The binder covers a surface of Termititenax large ribosomal subunit protein uL10 where leucine-rich helices run beside strands and loops bearing polar and charged side chains.

The target sequence is: MVKESKKILVEEIKQKISAADLIMFSQYKGLTVADDHELRRSIHSVQGEYCVYKNTLVALAFKDLQIPVDEKQLTGPTAYIFAKEPVAPAKALAVFCKEHDSVTVKGGVFQKQAIGAADIKELAALPSQKDLLAKLVYLLQSPITGLVNVVQGPLRKLVYALNAVAEKKPQ

The starting design, a 72-residue minibinder with three helices, is: SNRIMSLVLKYISEKIMKKLKKLKLTKKQEEVVKKIEKRFGAILSLYKNGNPEPAEPFSKEDVEILLELLKQ

Computed backbone of the complex, before any changes:
Amino acid sequence: MVKESKKILVEEIKQKISAADLIMFSQYKGLTVADDHELRRSIHSVQGEYCVYKNTLVALAFKDLQIPVDEKQLTGPTAYIFAKEPVAPAKALAVFCKEHDSVTVKGGVFQKQAIGAADIKELAALPSQKDLLAKLVYLLQSPITGLVNVVQGPLRKLVYALNAVAEKKPQ
Amino acid sequence: SNRIMSLVLKYISEKIMKKLKKLKLTKKQEEVVKKIEKRFGAILSLYKNGNPEPAEPFSKEDVEILLELLKQ
Repeated sequence: MVKESKKILVEEIKQKISAADLIMFSQYKGLTVADDHELRRSIHSVQGEYCVYKNTLVALAFKDLQIPVDEKQLTGPTAYIFAKEPVAPAKALAVFCKEHDSVTVKGGVFQKQAIGAADIKELAALPSQKDLLAKLVYLLQSPITGLVNVVQGPLRKLVYALNAVAEKKPQ
Repeated sequence: SNRIMSLVLKYISEKIMKKLKKLKLTKKQEEVVKKIEKRFGAILSLYKNGNPEPAEPFSKEDVEILLELLKQ
């Protein structure tokens, strides 16, 4: 009976991992009911899902899916955020953690690869997915040689540089 | 860094290609879609290795076809 309910829950977690485009691991300590509601609301507003699961079951789900994660990130009080896109949910969590010491980012999984807390901070700083799509479409028109210098810079600099070029050459 | 940017660009290019492959395409549209796929590969290679793979440049017409397909 316990073994069957663990199997069902592991399969649920595996389905959530497979459906998510970004998974974030947050550590919490002393989270109030009011702050918990605020966090859940913030995550849901960006179409994410905030879940608390037993860490050993999540670790088993990742192992079954052959996604290597840092097991240290799956120890201690951990909440799991399943997101349908990488930028807005990472930003929402990062903002919440800035305002509340009770929650910190431990890491996550993106593109079936383990990522760290610094990587999630980097995702949170990116332009929206819509803006990134527009930028990628623009890059399709550029000669590859010109892209080397622009692409190696921070994405924010890339956006400003391309906007400046477009304003000088309106067509 | 380059690792995260490579992952993000791979993510976006894969979402675009998935949407385009669901559509019923004319021969001209299929040629543009193949060109888009190769161009995404070149951009990703640039981020990973610093060395772009060869890819054909896009015309303004090619971009207009892409944008029209993405509206569907």

Every structure and binding outcome here comes from computation, not measurement. Each mutant carries replacements in the binder and is compared with the baseline, the best design so far.

Do I12L and L46N improve, impair or maintain binding? They likely maintain it, so the baseline stands. In helix 1, L12 keeps target L132 and trades L136 for Q129 and L133. In helix 2, polar N46 gives up the target's hydrophobic L147, V148 and V151. The binder shifts, which may offset that loss.

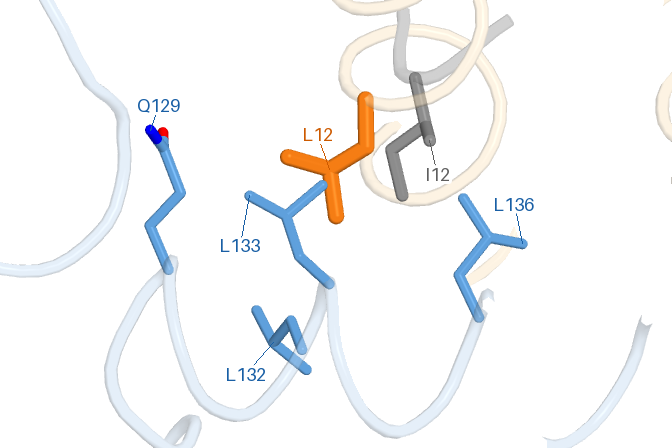
I12L is shown with the old side chain gray, the new one orange, and target Q129, L132, L133 and L136 blue. In every panel, a dashed line is a polar contact in that particular model; the description keeps to bonds found in a majority of the models.

Which is predicted to bind more tightly, the mutant with L7I and Y47F or the baseline? The baseline. In helix 1, I7 keeps target F110 but loses Q111, while helix 2's ring at 47, stripped of its hydroxyl, moves from target V151 to L139. Either change could be responsible.

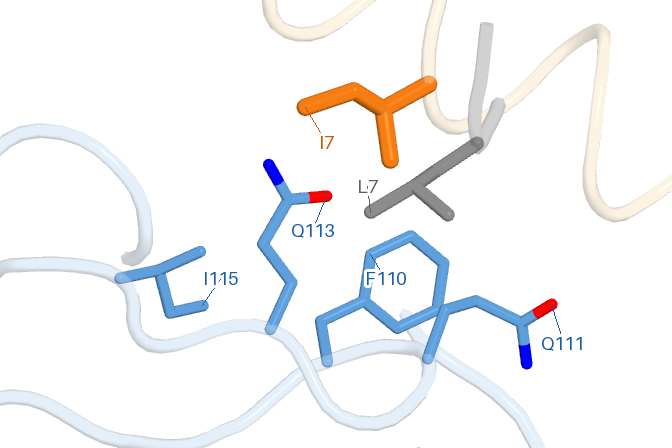
L7I is shown with target F110 and Q111.

Are S13V, R39K and V63T favourable for binding? They look neutral in the prediction and are not kept. V13 in helix 1 only grazes target L136, as serine does. K39 in helix 2 preserves arginine's hydrogen bonds to the target backbone at L140 and S142, suggesting either donor serves. T63 in helix 3 adds a hydrogen bond to target Q141.

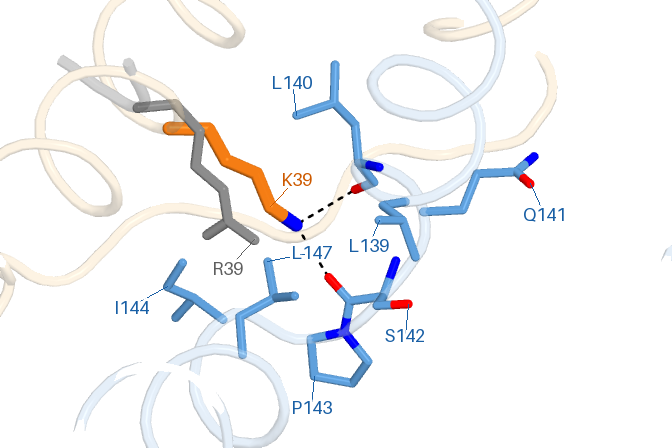
R39K is shown with target L140, S142 and I144.

How do I4H, I16W and F58M alter the interaction? It is predicted to weaken. In the baseline, I4 lies against target D119, E122 and L123, I16 against L133, and loop residue F58 against L140. The mutant cannot be placed reliably, so its contacts offer no explanation.

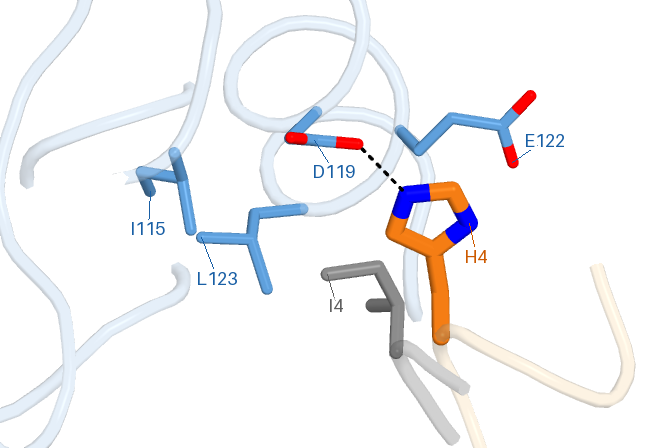
I4H is shown with target D119, E122 and L123.

What happens when the binder carries Y11N and F58L? Predicted binding improves, and this mutant becomes the baseline. In helix 1, the smaller N11 loses target P86 and K84 but hydrogen-bonds to D21 and Q111. L58 still rests on target L140 and adds a backbone-to-backbone hydrogen bond with it, which may secure the loop. Neither replacement can be credited alone.

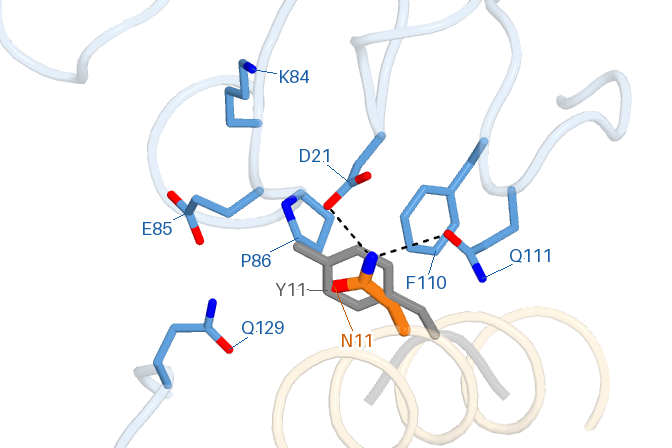
Y11N is shown with target D21, P86, F110 and Q111.

Do I12Y, E53D and A55G raise binding? No, they are predicted to lower it. The bulkier Y12 reaches target P86 and Q129 but leaves L136. Loop residues D53 and G55 make no lasting contact. A poorly fitting ring or a loop loosened by glycine could explain the decline.

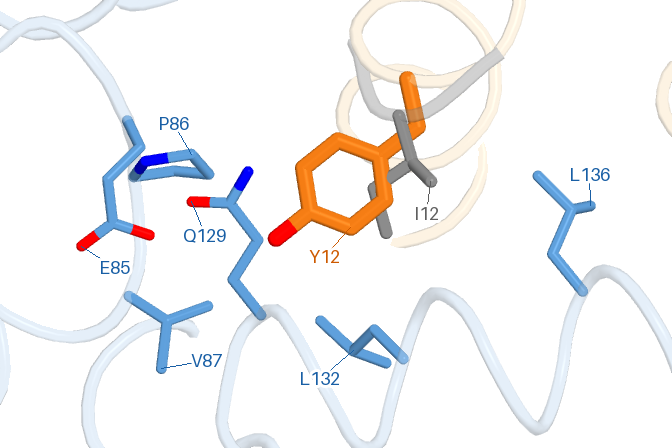
I12Y is shown with target P86, Q129, L132 and L136.

Is binding expected to improve, suffer or hold with L9Y and P52E? It likely holds, and the baseline stays. In helix 1, Y9 extends leucine's contact with target L136 to K135 and L139, while loop residue E52 meets target I144 as proline does. The wider coverage brings no evident benefit.

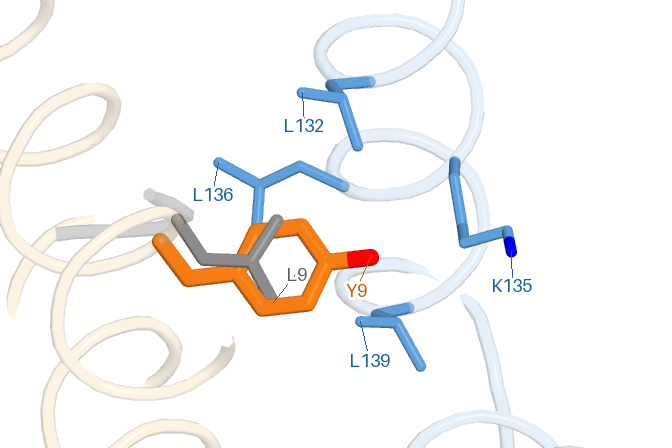
L9Y is shown with target K135, L136 and L139.

Which binds more tightly, the baseline or the mutant with F40L, V63T and L70E? The baseline, by a large predicted margin. L40 in helix 2 still meets target L136 and L140, but the binder repositions. In helix 3, position 63 moves from target V137 and Q141 to P143, and position 70 from L133 to N149. Since V63T is tolerated in an earlier mutant, suspicion falls on the lost ring at 40 or the charge replacing a hydrophobic contact at 70.

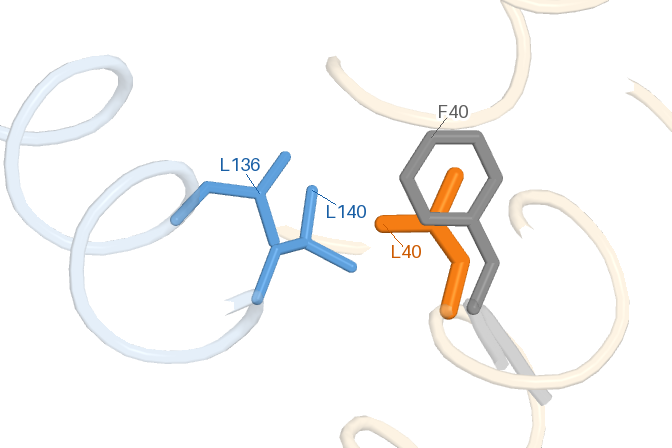
F40L is shown with target L136 and L140, the old binder laid onto the new pose.

Would S13A, P57V and L58V be a favourable change? They are predicted to be neutral and are left behind. A13 remains at the fringe of target L136, and loop residue V57 adds target S142 to Q141. V58 retains the packing and backbone hydrogen bond with target L140, a bond that needs no particular side chain.

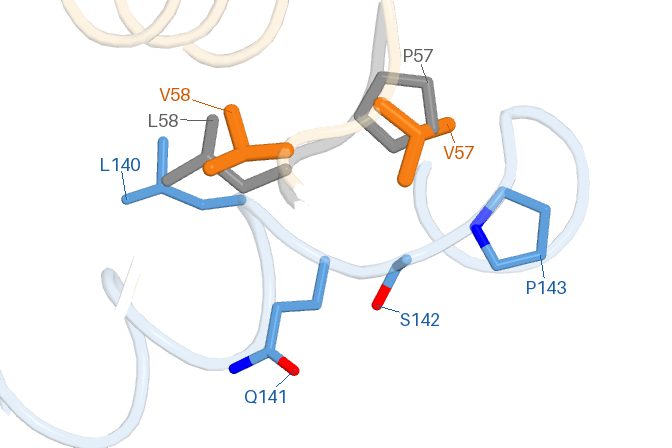
P57V and L58V are shown with target L140, Q141 and S142.

What do Y47Q and A55M do to the interaction? They diminish it in the model. Q47 hardly reaches target V151, which tyrosine lies against, and M55 in the loop merely brushes target I144. Losing the ring's hydrophobic surface is a plausible cause.

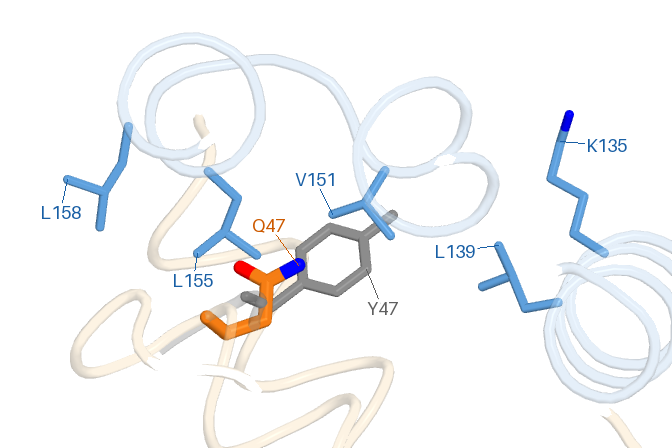
Y47Q is shown with target L139 and V151.

What becomes of binding with I4L and L9A? It is expected to deteriorate. L4 keeps isoleucine's partners, but A9 is too short to hold target L136. Nearby, binder R3 exchanges its salt bridge with target D119 for a hydrogen bond to Q113. Either the lost packing or the lost charge pair may matter.

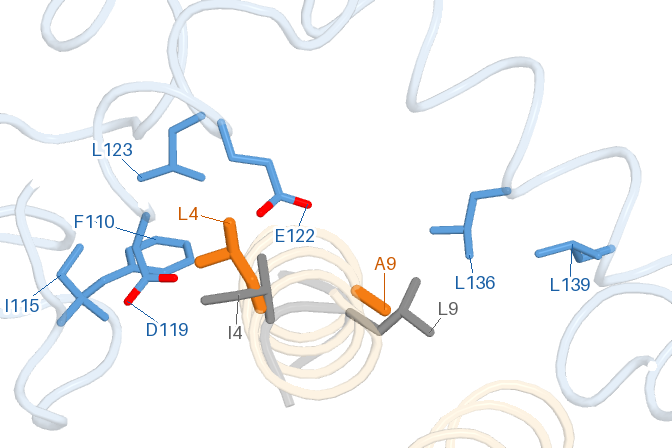
I4L and L9A are shown with target D119, E122, L123 and L136.

Does binding rise with M5W, K15E and L46I? No, the prediction has it falling. W5 in helix 1 adds target L126 and L132, and I46 adds target Q152. However, E15 in helix 1 turns a salt bridge with target D21 into a meeting of negative charges, and binder N11 and E14 lose their hydrogen bonds to target Q111. Repulsion plausibly outweighs the added packing.

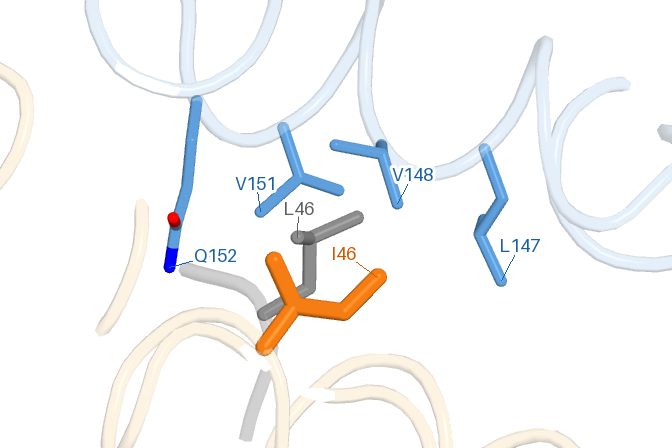
L46I is shown with target L147, V148, V151 and Q152.

Do I36T and E37D improve, impair or maintain predicted binding? They likely improve it, and both enter the baseline. In helix 2, T36 settles against target L140, which isoleucine only skims, while position 37 has no stable contact before or after. These contacts explain little of the gain.

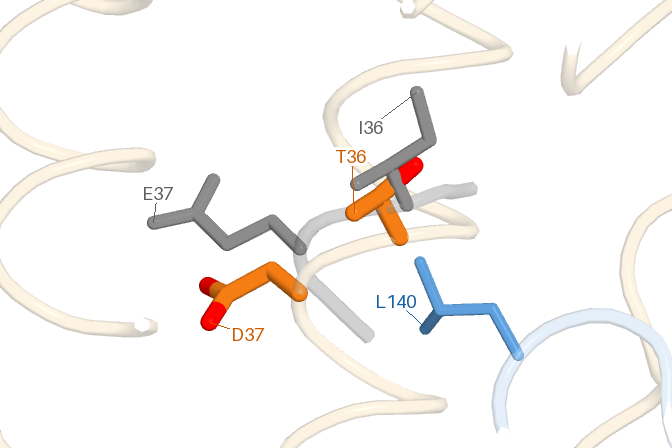
I36T and E37D are shown with target L140.

Between the baseline and the mutant with L9F and I43V, which is modelled to bind more tightly? The baseline is. F9 spreads across target K135, L136 and L139, but the shorter V43 in helix 2 keeps target L139 and loses L140. As a similar ring at 9 is tolerated earlier, I43V is the likelier cause.

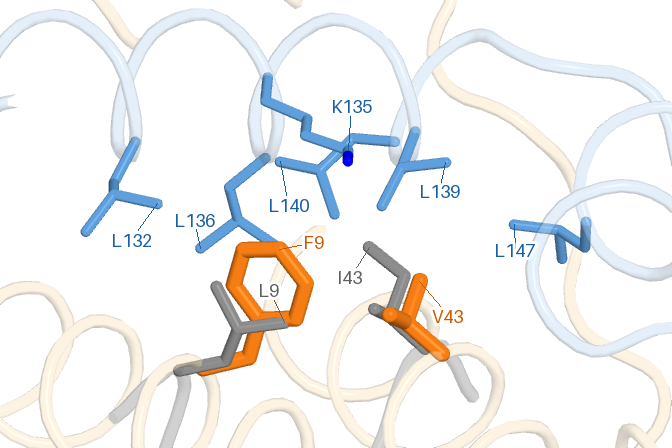
I43V and L9F are shown with target K135, L136, L139 and L140.

Are K10R and E14Q favourable replacements? They are computed to be neither helpful nor harmful, and the baseline remains. In helix 1, R10 stays peripheral, near target Q111 and Q113. Q14 keeps glutamate's hydrogen bond to target Q111, which apparently needs no charge.

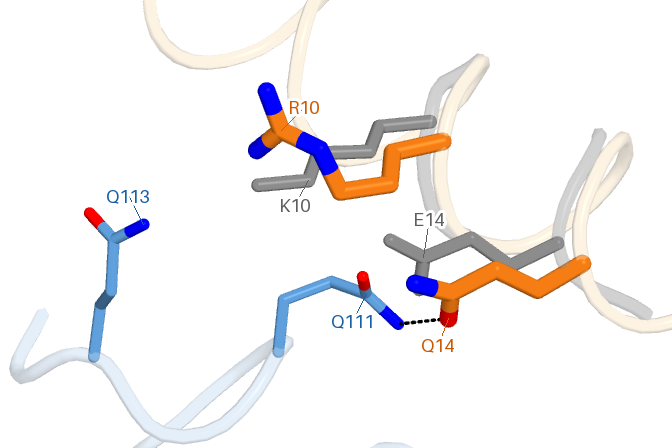
E14Q and K10R are shown with target Q111 and Q113.

How do S6Y, N11Y and S13I change the interaction? It is predicted to strengthen, and all three are kept. Y6, like serine, makes no lasting contact. The restored Y11 regains target P86 and the hydrogen bond to K84's backbone, while I13 and binder L9 now press against target L136. That hydrophobic packing may help. Improved mutants carry both directions of the swap at 11, so the better residue there is unresolved.

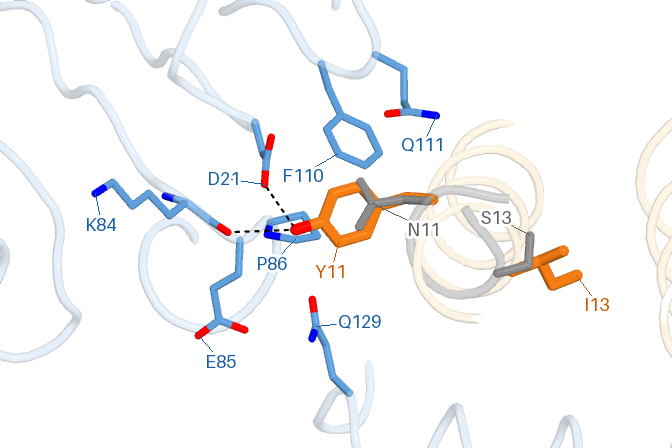
N11Y and S13I are shown with target D21, K84, P86, F110 and Q111.

This last mutant is the best overall, with far better predicted binding than the start. It carries S6Y, S13I, I36T, E37D and F58L: SNRIMYLVLKYIIEKIMKKLKKLKLTKKQEEVVKKTDKRFGAILSLYKNGNPEPAEPLSKEDVEILLELLKQ

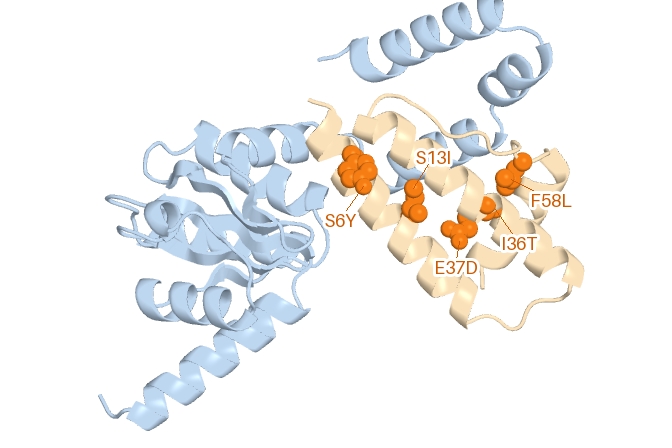
The final complex is shown with the target pale blue, the binder pale orange and side chains that differ from the start as orange spheres.

What does this target want from a binder? The predictions favor a hydrophobic face on helix 1, with I4 against target L123, L7 and V8 against F110, and L9, I12 and I13 against L136. Polar partners border it: binder R3 pairs with target D119, K15 and Y11 with D21, and E14 with Q111. Around target L140, they favor binder T36, F40 and I43, a long positive hydrogen-bond donor at 39, and leucine or valine at 58 with its backbone bonded to the target.

Because the replacements come in groups, the warnings are inferences. The predictions disfavor negative charge at binder positions 15 and 70, smaller side chains at 9, 40 and 43, and tyrosine at 12. Mutants that replace I4 or Y47 also fare worse, although Y47 is not among the final design's contacts. Larger side chains that merely touch more of the target bring no dependable predicted gain.